The target is thymidylate synthase from Methanocaldococcus jannaschii.

Target sequence: MVLNINSFYKNCRGEFMRAVFIYHKNNQRMEKFYKNLLNEPDFCRICDDCYNCRGNWTFKNNVKNIVIEEVYEEFVDNPYDYLPELPEGDICIAQLHEDLLYELPLLLKEKGYKALIVPSETPHDLSLALRRDLKRVCSNYNIEFENPKPFCSLEKKEGNEYINKFIDYFKIGKPELEIEVENGLIKDVKVKISAPCGETYYIAKRLKGKAIDDLKEEIANAHHNYPCLASMEMDKELGDTILHKAGYIAFEVVEKALKK

Starting nanobody, numbered sequentially along its chain: EVKLVESGGGLVQPGGSLRLSCAASGFQFDRYAMGWYRQTPGKQRDLVADITRNGETEYGDSVKGRFTISRDNTKNTVYLQMNSLKPEDTAVYYCAANRHKVPEGFDYWGQGTQVTVSS

In silico complex, binder last:
């Protein structure tokens, strides 16, 4: 197989990777994922120093949000009463009423999108049956599909060319850290990939200066104090809450960074 | 009123075949995932097969390759074709309906039909 090198790298590094977030009004979780990529100075709201904590960057010219009205009826007979014409884009991040989600892949195909991510932050965000249908429809359209539960569990997979580029370009997904240790103390923590909610920067700040021997309590406290919006409801597929899964990911990421 | 009515159960010899039907009424059938579950005495109901609104199927490990689920939205009916039946398949078979929103629970259940595989 001969890869088109120019096509493969065209979406790299801020020039042409365009992400569109589409979600219902009042979906605070999706709003936060979108705003995380804007990197406004007051994003975190835990400390007054986001610029120094998170760095001076923005993806405001690469991301767009589409806010859809709330759907109160159980069934939507005409999804186009809610769904607008989509802008040009490469990847869509969506959380919508199921009847709207059933129509979304066709709209994405018509506009040349290459991938769809539907994050689950609650047990109710995407049923297993709808996930199977979306995976099949997206496959038929040559659209990559992922349903990370939670969004911060999203990692690269063989065959997910555009989603892998999304993770690399926006530096969000399953977190990745570099930790510098001196004399058994954490000297510095560099965020390579942040959780989509931005928590990873807060954890990195909390770890600086701590002893490496007993970080579990510090990480747990940081996770509990950060407004990670993942649900505390029991998720039957996970056998645990989605919030707990996100916490375990935070532990795993720090442990991995310490081994290297 | 929502109704799920199973039919087609009965007594069959090992290696035989049966086709179960579940006629649905009182809800928007084409908006629901449908499934077949079975229960033996003293055990919980086990997934036999389910089928999504778009027709994507999943099967329990013990029935893969022998059973086929299908649906006909024009007749509001879901089917289970059971081939190469074994005594272990003896159970009450239930039809169930579920919306795509809920990670647990089933919105509706039928009353069940007995399948007995015996020589």
């Amino acid at each position: 197989m001969v890869l088109n090198i120019n096509s493969f790298y065209k979406n790299c590094r801020g020039e042409f990777m365009r992400a569109v977030f589409i979600y219902h009004k009042n979906n605070q979780r999706m709003e936060k994922f979108y705003k995380n990529l804007l990197n406004e100075p007051d994003f975190c709201r835990i400390c007054d120093d986001c610029y120094n904590c998170r760095g001076n960057w923005t993806f405001k010219n690469n991301v767009k949000n589409i806010v859809i009205e709330e759907v109160y009826e159980e069934f939507v007979d005409n999804p186009y009463d809610y769904l607008p014409e989509l802008p040009e884009g490469d990847i869509c991040i969506a959380q919508l009423h199921e009847d709207l989600l059933y129509e979304l892949p066709l709209l994405l195909k018509e506009k040349g999108y290459k991938a769809l991510i539907v994050p689950s932050e609650t047990p109710h965000d995407l049923s297993l049956a709808l996930r199977r249908d979306l995976k099949r429809v997206c496959s038929n359209y040559n659209i990559e599909f992922e349903n990370p539960k939670p969004f911060c569990s999203l990692e690269k997979k063989e065959g997910n060319e555009y989603i892998n580029k999304f993770i690399d370009y926006f530096k969000i997904g399953k977190p990745e850290l570099e930790i510098e240790v001196e004399n058994g103390l954490i000297k510095d923590v560099k965020v390579k990939i942040s959780a989509p909610c931005g928590e990873t920067y807060y954890i990195a700040k909390r770890l600086k200066g701590k002893a490496i021997d007993d970080l579990k309590e510090e990480i747990a406290n940081a996770h509990h104090n950060y407004p990670c919006l993942a649900s505390m409801e029991m998720d039957k597929e996970l056998g645990d809450t989605i919030l707990h899964k996100a916490g375990y990911i935070a532990f795993e990421v720090v442990e991995k960074a310490l081994k290297k | 009123e929502v109704k799920l009515v199973e039919s087609g159960g009965g007594l069959v010899q090992p290696g035989g075949s049966l086709r179960l039907s579940c006629a649905a009424s009182g809800f928007q059938f084409d908006r629901y995932a449908m499934g077949w579950y079975r229960q033996t005495p003293g055990k919980q109901r086990d997934l036999v097969a389910d089928i999504t609104r778009n027709g994507e199927t999943e099967y329990g490990d013990s029935v893969k390759g022998r059973f086929t689920i299908s649906r006909d939205n024009t007749k509001n009916t879901v089917y289970l074709q059971m081939n190469s039946l074994k005594p272990e398949d003896t159970a009450v078979y239930y039809c169930a309906a579920n919306r795509h929103k809920v990670p647990e629970g089933f919105d509706y259940w039928g009353q069940g039909t007995q399948v007995t595989v015996s020589s």

All structures and outcomes here are a model's predictions, plausible but untested by experiment.

## Arg53Asp

Problem: The binder's Arg53, in CDR2, forms salt bridges with target Glu98 and Asp99 and rests against Tyr102. What does Arg53Asp do?

Solution: It is predicted to weaken binding, so the start remains the running best. No reliable pose emerges, probably because aspartate repels the acidic pair.

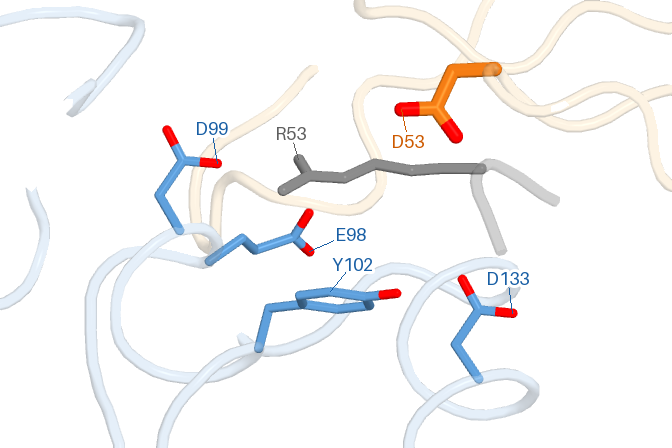
Arg53Asp, with the old side chain gray, the new one orange, and target Glu98, Asp99, Tyr102 and Asp133 blue. Throughout, dashed lines are the polar contacts of just the one model drawn; the description keeps to bonds found in a majority of the models.

## Tyr32Trp and Arg53Tyr

Problem: Tyr32 in CDR1 lies against target Phe75. What if Tyr32Trp accompanies Arg53Tyr, which replaces that salt-bridging arginine?

Solution: The predicted loss is large, and neither swap stays. The binder's placement is uncertain. Losing the positive charge may contribute, but the two effects cannot be separated.

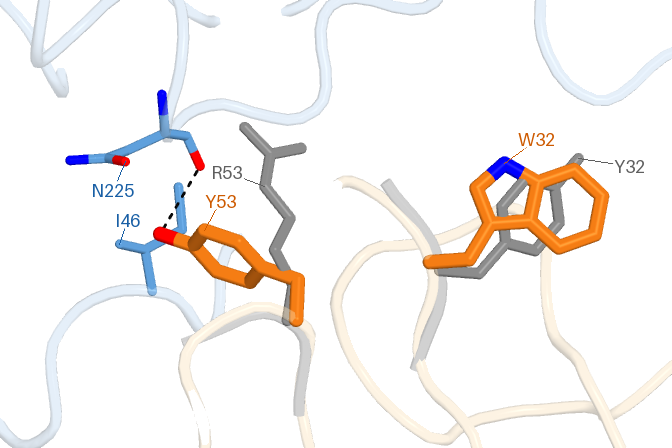
Tyr32Trp and Arg53Tyr, with the old binder overlaid on the new pose and target Ile46 and Asn225 drawn.

## Gln28Lys and Val102Trp

Problem: Gln28 in CDR1 touches target Phe75, while Val102 in CDR3 has no steady partner. How do Gln28Lys and Val102Trp fare together?

Solution: This mutant comes out far ahead in the prediction and becomes the running best. Lys28 keeps the Phe75 contact and adds a salt bridge to target Asp77. The binder's Trp102 only grazes target His124, and its Arg99 now presses against target Glu98. The new charge pair plausibly helps, though neither swap is tested alone.

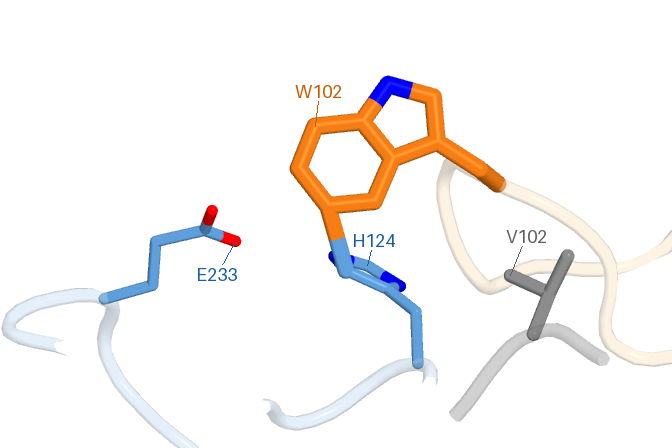
Val102Trp near target His124 and Glu233, with the old binder overlaid on the new pose.

## Asn54Ala

Problem: Asn54 in CDR2 contacts target Tyr102 and Asp133, with a backbone hydrogen bond to the latter. Does Asn54Ala matter?

Solution: The swap is predicted to be harmless but is not carried forward. Alanine preserves these contacts, suggesting that the amide is dispensable.

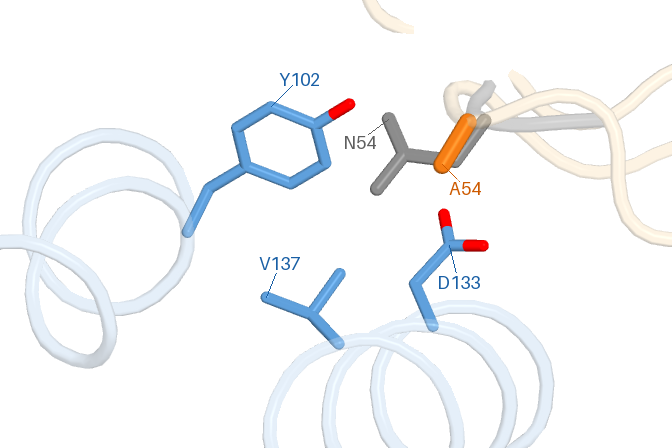
Asn54Ala with target Tyr102, Asp133 and Val137.

## Thr52Ala

Problem: Thr52 in CDR2 sits against the target's helical Ala129, Arg132 and Asp133, hydrogen-bonding to Asp133. What follows from Thr52Ala?

Solution: It is predicted to diminish binding sharply, so threonine stays. Alanine touches only Asp133, the pose shifts, and the binder's Asp50 and Arg53 lose salt bridges to target Arg132 and Glu98, respectively. Threonine's hydroxyl and methyl groups probably help seat the whole loop.

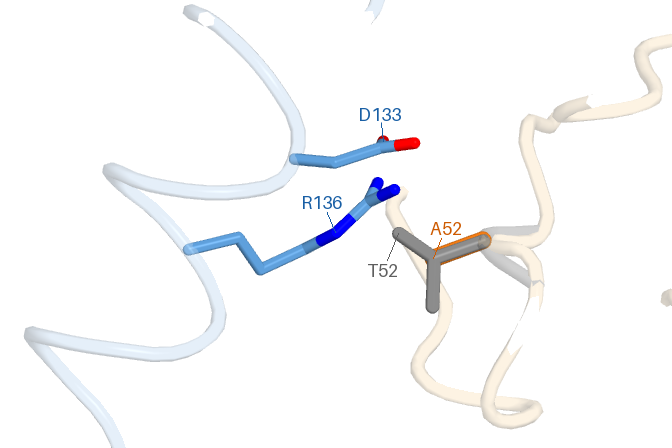
Thr52Ala near target Asp133 and Arg136, with the old binder overlaid on the new pose.

## Glu104Lys

Problem: Glu104 in CDR3 brushes target His124 and Lys236. What happens when Glu104Lys reverses its charge?

Solution: A large predicted loss follows, and glutamate is retained. The model finds no dependable placement. Repulsion from Lys236 is possible, but such faint contacts hardly explain the size of the effect.

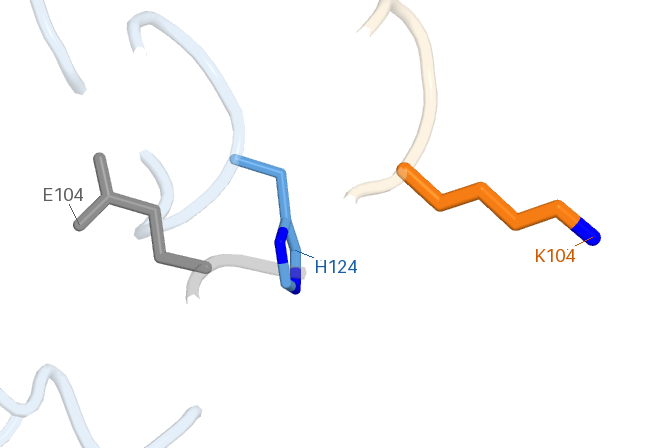
Glu104Lys and target His124, with the old binder overlaid on the new pose.

## Asn54Gly

Problem: The binder's Asn54 still touches target Tyr102 and Asp133. What if Asn54Gly removes its side chain entirely?

Solution: The swap is predicted to strengthen binding and joins the running best. The packing disappears, but the backbone hydrogen bond to Asp133 survives, and binder Glu56 gains one to target Arg132. Since alanine makes little difference, glycine's backbone freedom may be what helps.

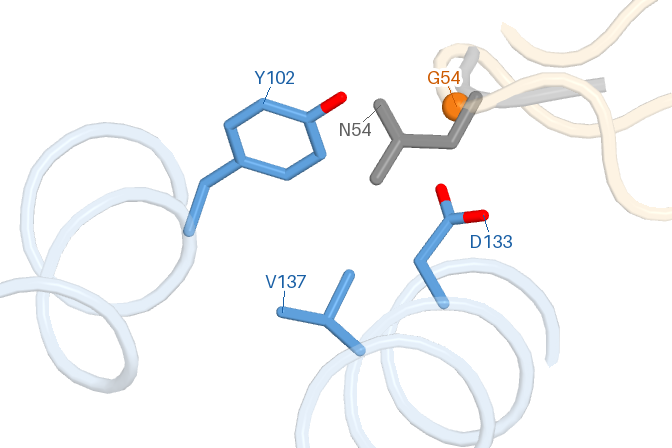
Asn54Gly with target Tyr102, Asp133 and Val137.

## Lys101Gln

Problem: Lys101 in CDR3 makes no lasting target contact. How does the neutral, polar swap Lys101Gln compare?

Solution: It comes out about level in the prediction and is set aside. Glutamine meets target Ser127 and Leu128, and binder Trp102 reaches target Met234, Asp235 and Lys236. Extra contacts need not bring a predicted gain.

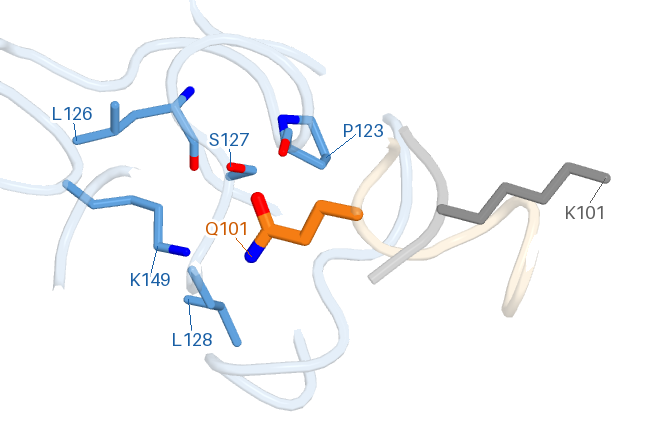
Lys101Gln with target Pro123, Leu126, Ser127 and Leu128.

## Lys101Ile

Problem: What does the hydrophobic swap Lys101Ile do at this same unengaged binder position?

Solution: Predicted binding is essentially unchanged, and the running best stands. Isoleucine finds no steady partner either, so hydrophobicity alone seems insufficient.

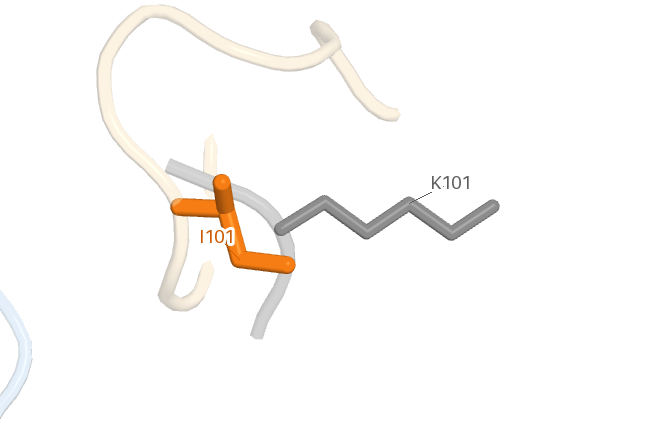
Lys101Ile, with no target residue close enough to draw.

## Arg53Phe

Problem: The binder's Arg53 pairs with target Glu98 and Asp99 and leans on Tyr102. How does the ring of Arg53Phe fare there?

Solution: The mutant falls far behind in the prediction and is dropped. Phenylalanine contacts target Tyr102, Ala129, Leu130 and Asp133 but cannot form salt bridges. Every replacement tried here removes the positive charge, which this acidic patch likely needs.

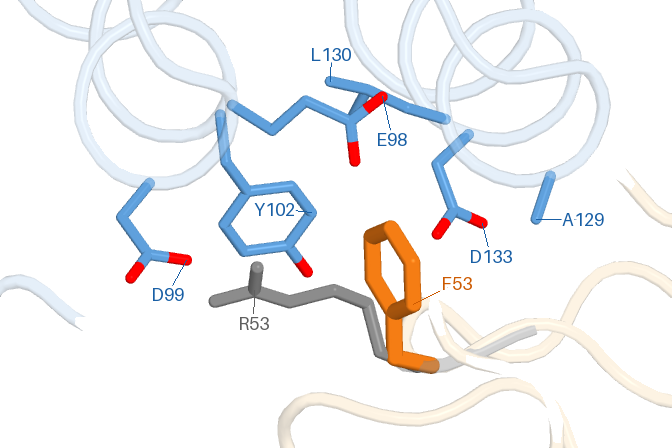
Arg53Phe with target Glu98, Asp99, Tyr102, Ala129, Leu130 and Asp133.

## Lys101Met

Problem: The binder's Lys101 still lacks a stable partner. What comes of Lys101Met?

Solution: A predicted gain makes this mutant the running best. Methionine lies against target Ala129 and Arg132, while binder Arg31 and Arg99 gain salt bridges to target Asp77 and Glu74, respectively. A flexible, unbranched, nonpolar chain may fit this helix better than branched isoleucine or the polar tips of lysine and glutamine.

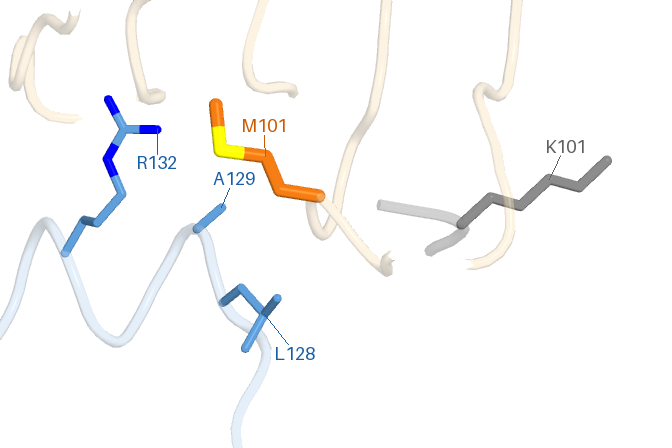
Lys101Met near target Leu128, Ala129 and Arg132, with the old binder overlaid on the new pose.

## Tyr32Gln

Problem: The binder's Tyr32 rests on target Phe75. What is the effect of Tyr32Gln?

Solution: The swap is predicted to be harmful, so tyrosine stays. Glutamine scarcely reaches Phe75, and neighboring binder Arg31 loses its salt bridge to target Asp77. Contact between the rings probably steadies CDR1.

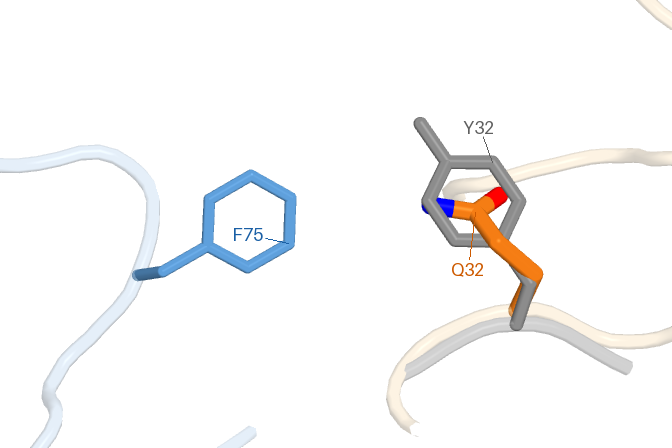
Tyr32Gln with target Phe75.

## Thr57Tyr

Problem: Thr57 in CDR2 skims target Arg132. Does the added bulk of Thr57Tyr change anything?

Solution: The prediction is roughly neutral, and the swap is not kept. Tyrosine touches Arg132 just as lightly, suggesting a peripheral position.

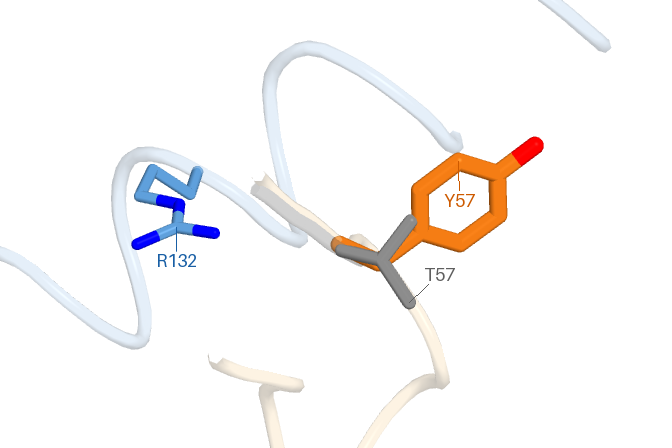
Thr57Tyr with target Arg132.

## Arg31Asn

Problem: Arg31 in CDR1 lies against target Phe75 and Asp99, hydrogen-bonds to the Val76 backbone, and forms salt bridges with Asp77 and Asp99. Where does Arg31Asn land?

Solution: It is predicted to weaken binding greatly, and arginine remains. Asparagine still touches Phe75 and hydrogen-bonds to Asp99, but both salt bridges vanish. It probably lacks the reach and charge to engage both aspartates.

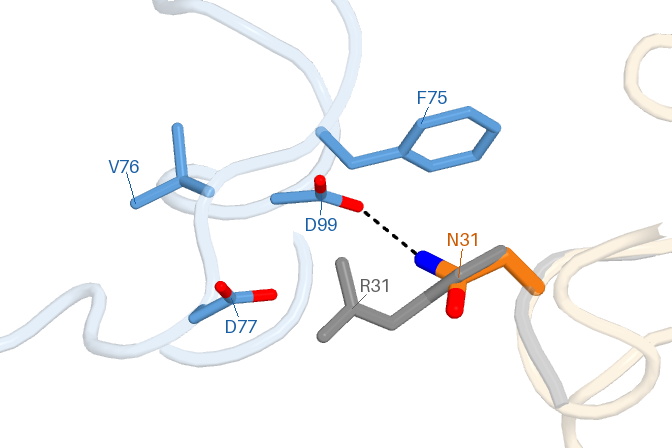
Arg31Asn with target Phe75, Val76, Asp77 and Asp99.

## What the predictions favor

The best design overall carries Gln28Lys, Asn54Gly, Lys101Met and Val102Trp. It comes out far ahead of the start in the prediction, with a confidently modelled interface.

Final sequence: EVKLVESGGGLVQPGGSLRLSCAASGFKFDRYAMGWYRQTPGKQRDLVADITRGGETEYGDSVKGRFTISRDNTKNTVYLQMNSLKPEDTAVYYCAANRHMWPEGFDYWGQGTQVTVSS

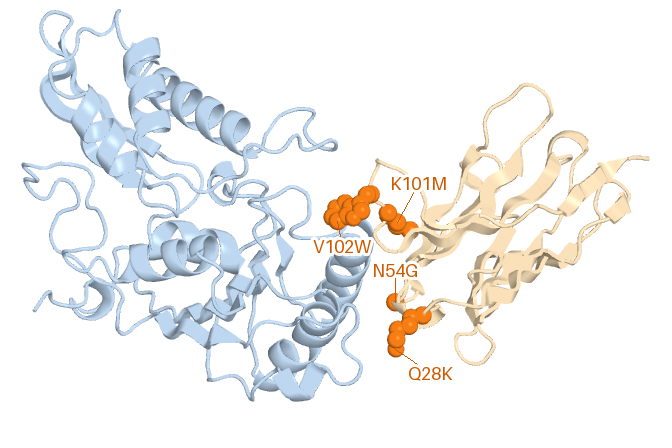
The final complex, with the target pale blue, the binder pale orange, and side chains that differ from the start as orange spheres.

The predictions favor long, positive side chains facing the target's acidic Glu74, Asp77, Glu98 and Asp99. The evidence is strongest for binder Arg31 and Arg53, with Lys28 and Arg99 adding salt bridges. Nearby, target Phe75 appears to prefer an aromatic partner at binder position 32.

Along the target helix bearing Arg132 and Asp133, the model favors the binder's hydrogen-bonding Thr52, flexible Gly54 and nonpolar Met101. The binder's acidic Asp50, Glu56 and Glu58, never swapped here, pair with target Arg132. In CDR3, Trp102 covers target His124 and Leu126 through Leu128, while Glu104 meets target Lys236.

The changes to avoid in the binder are removing the positive charge at 31 or 53, trimming Thr52, losing the ring at 32 and reversing the charge at 104. Added packing is not predicted to make up for the salt bridges of Arg53.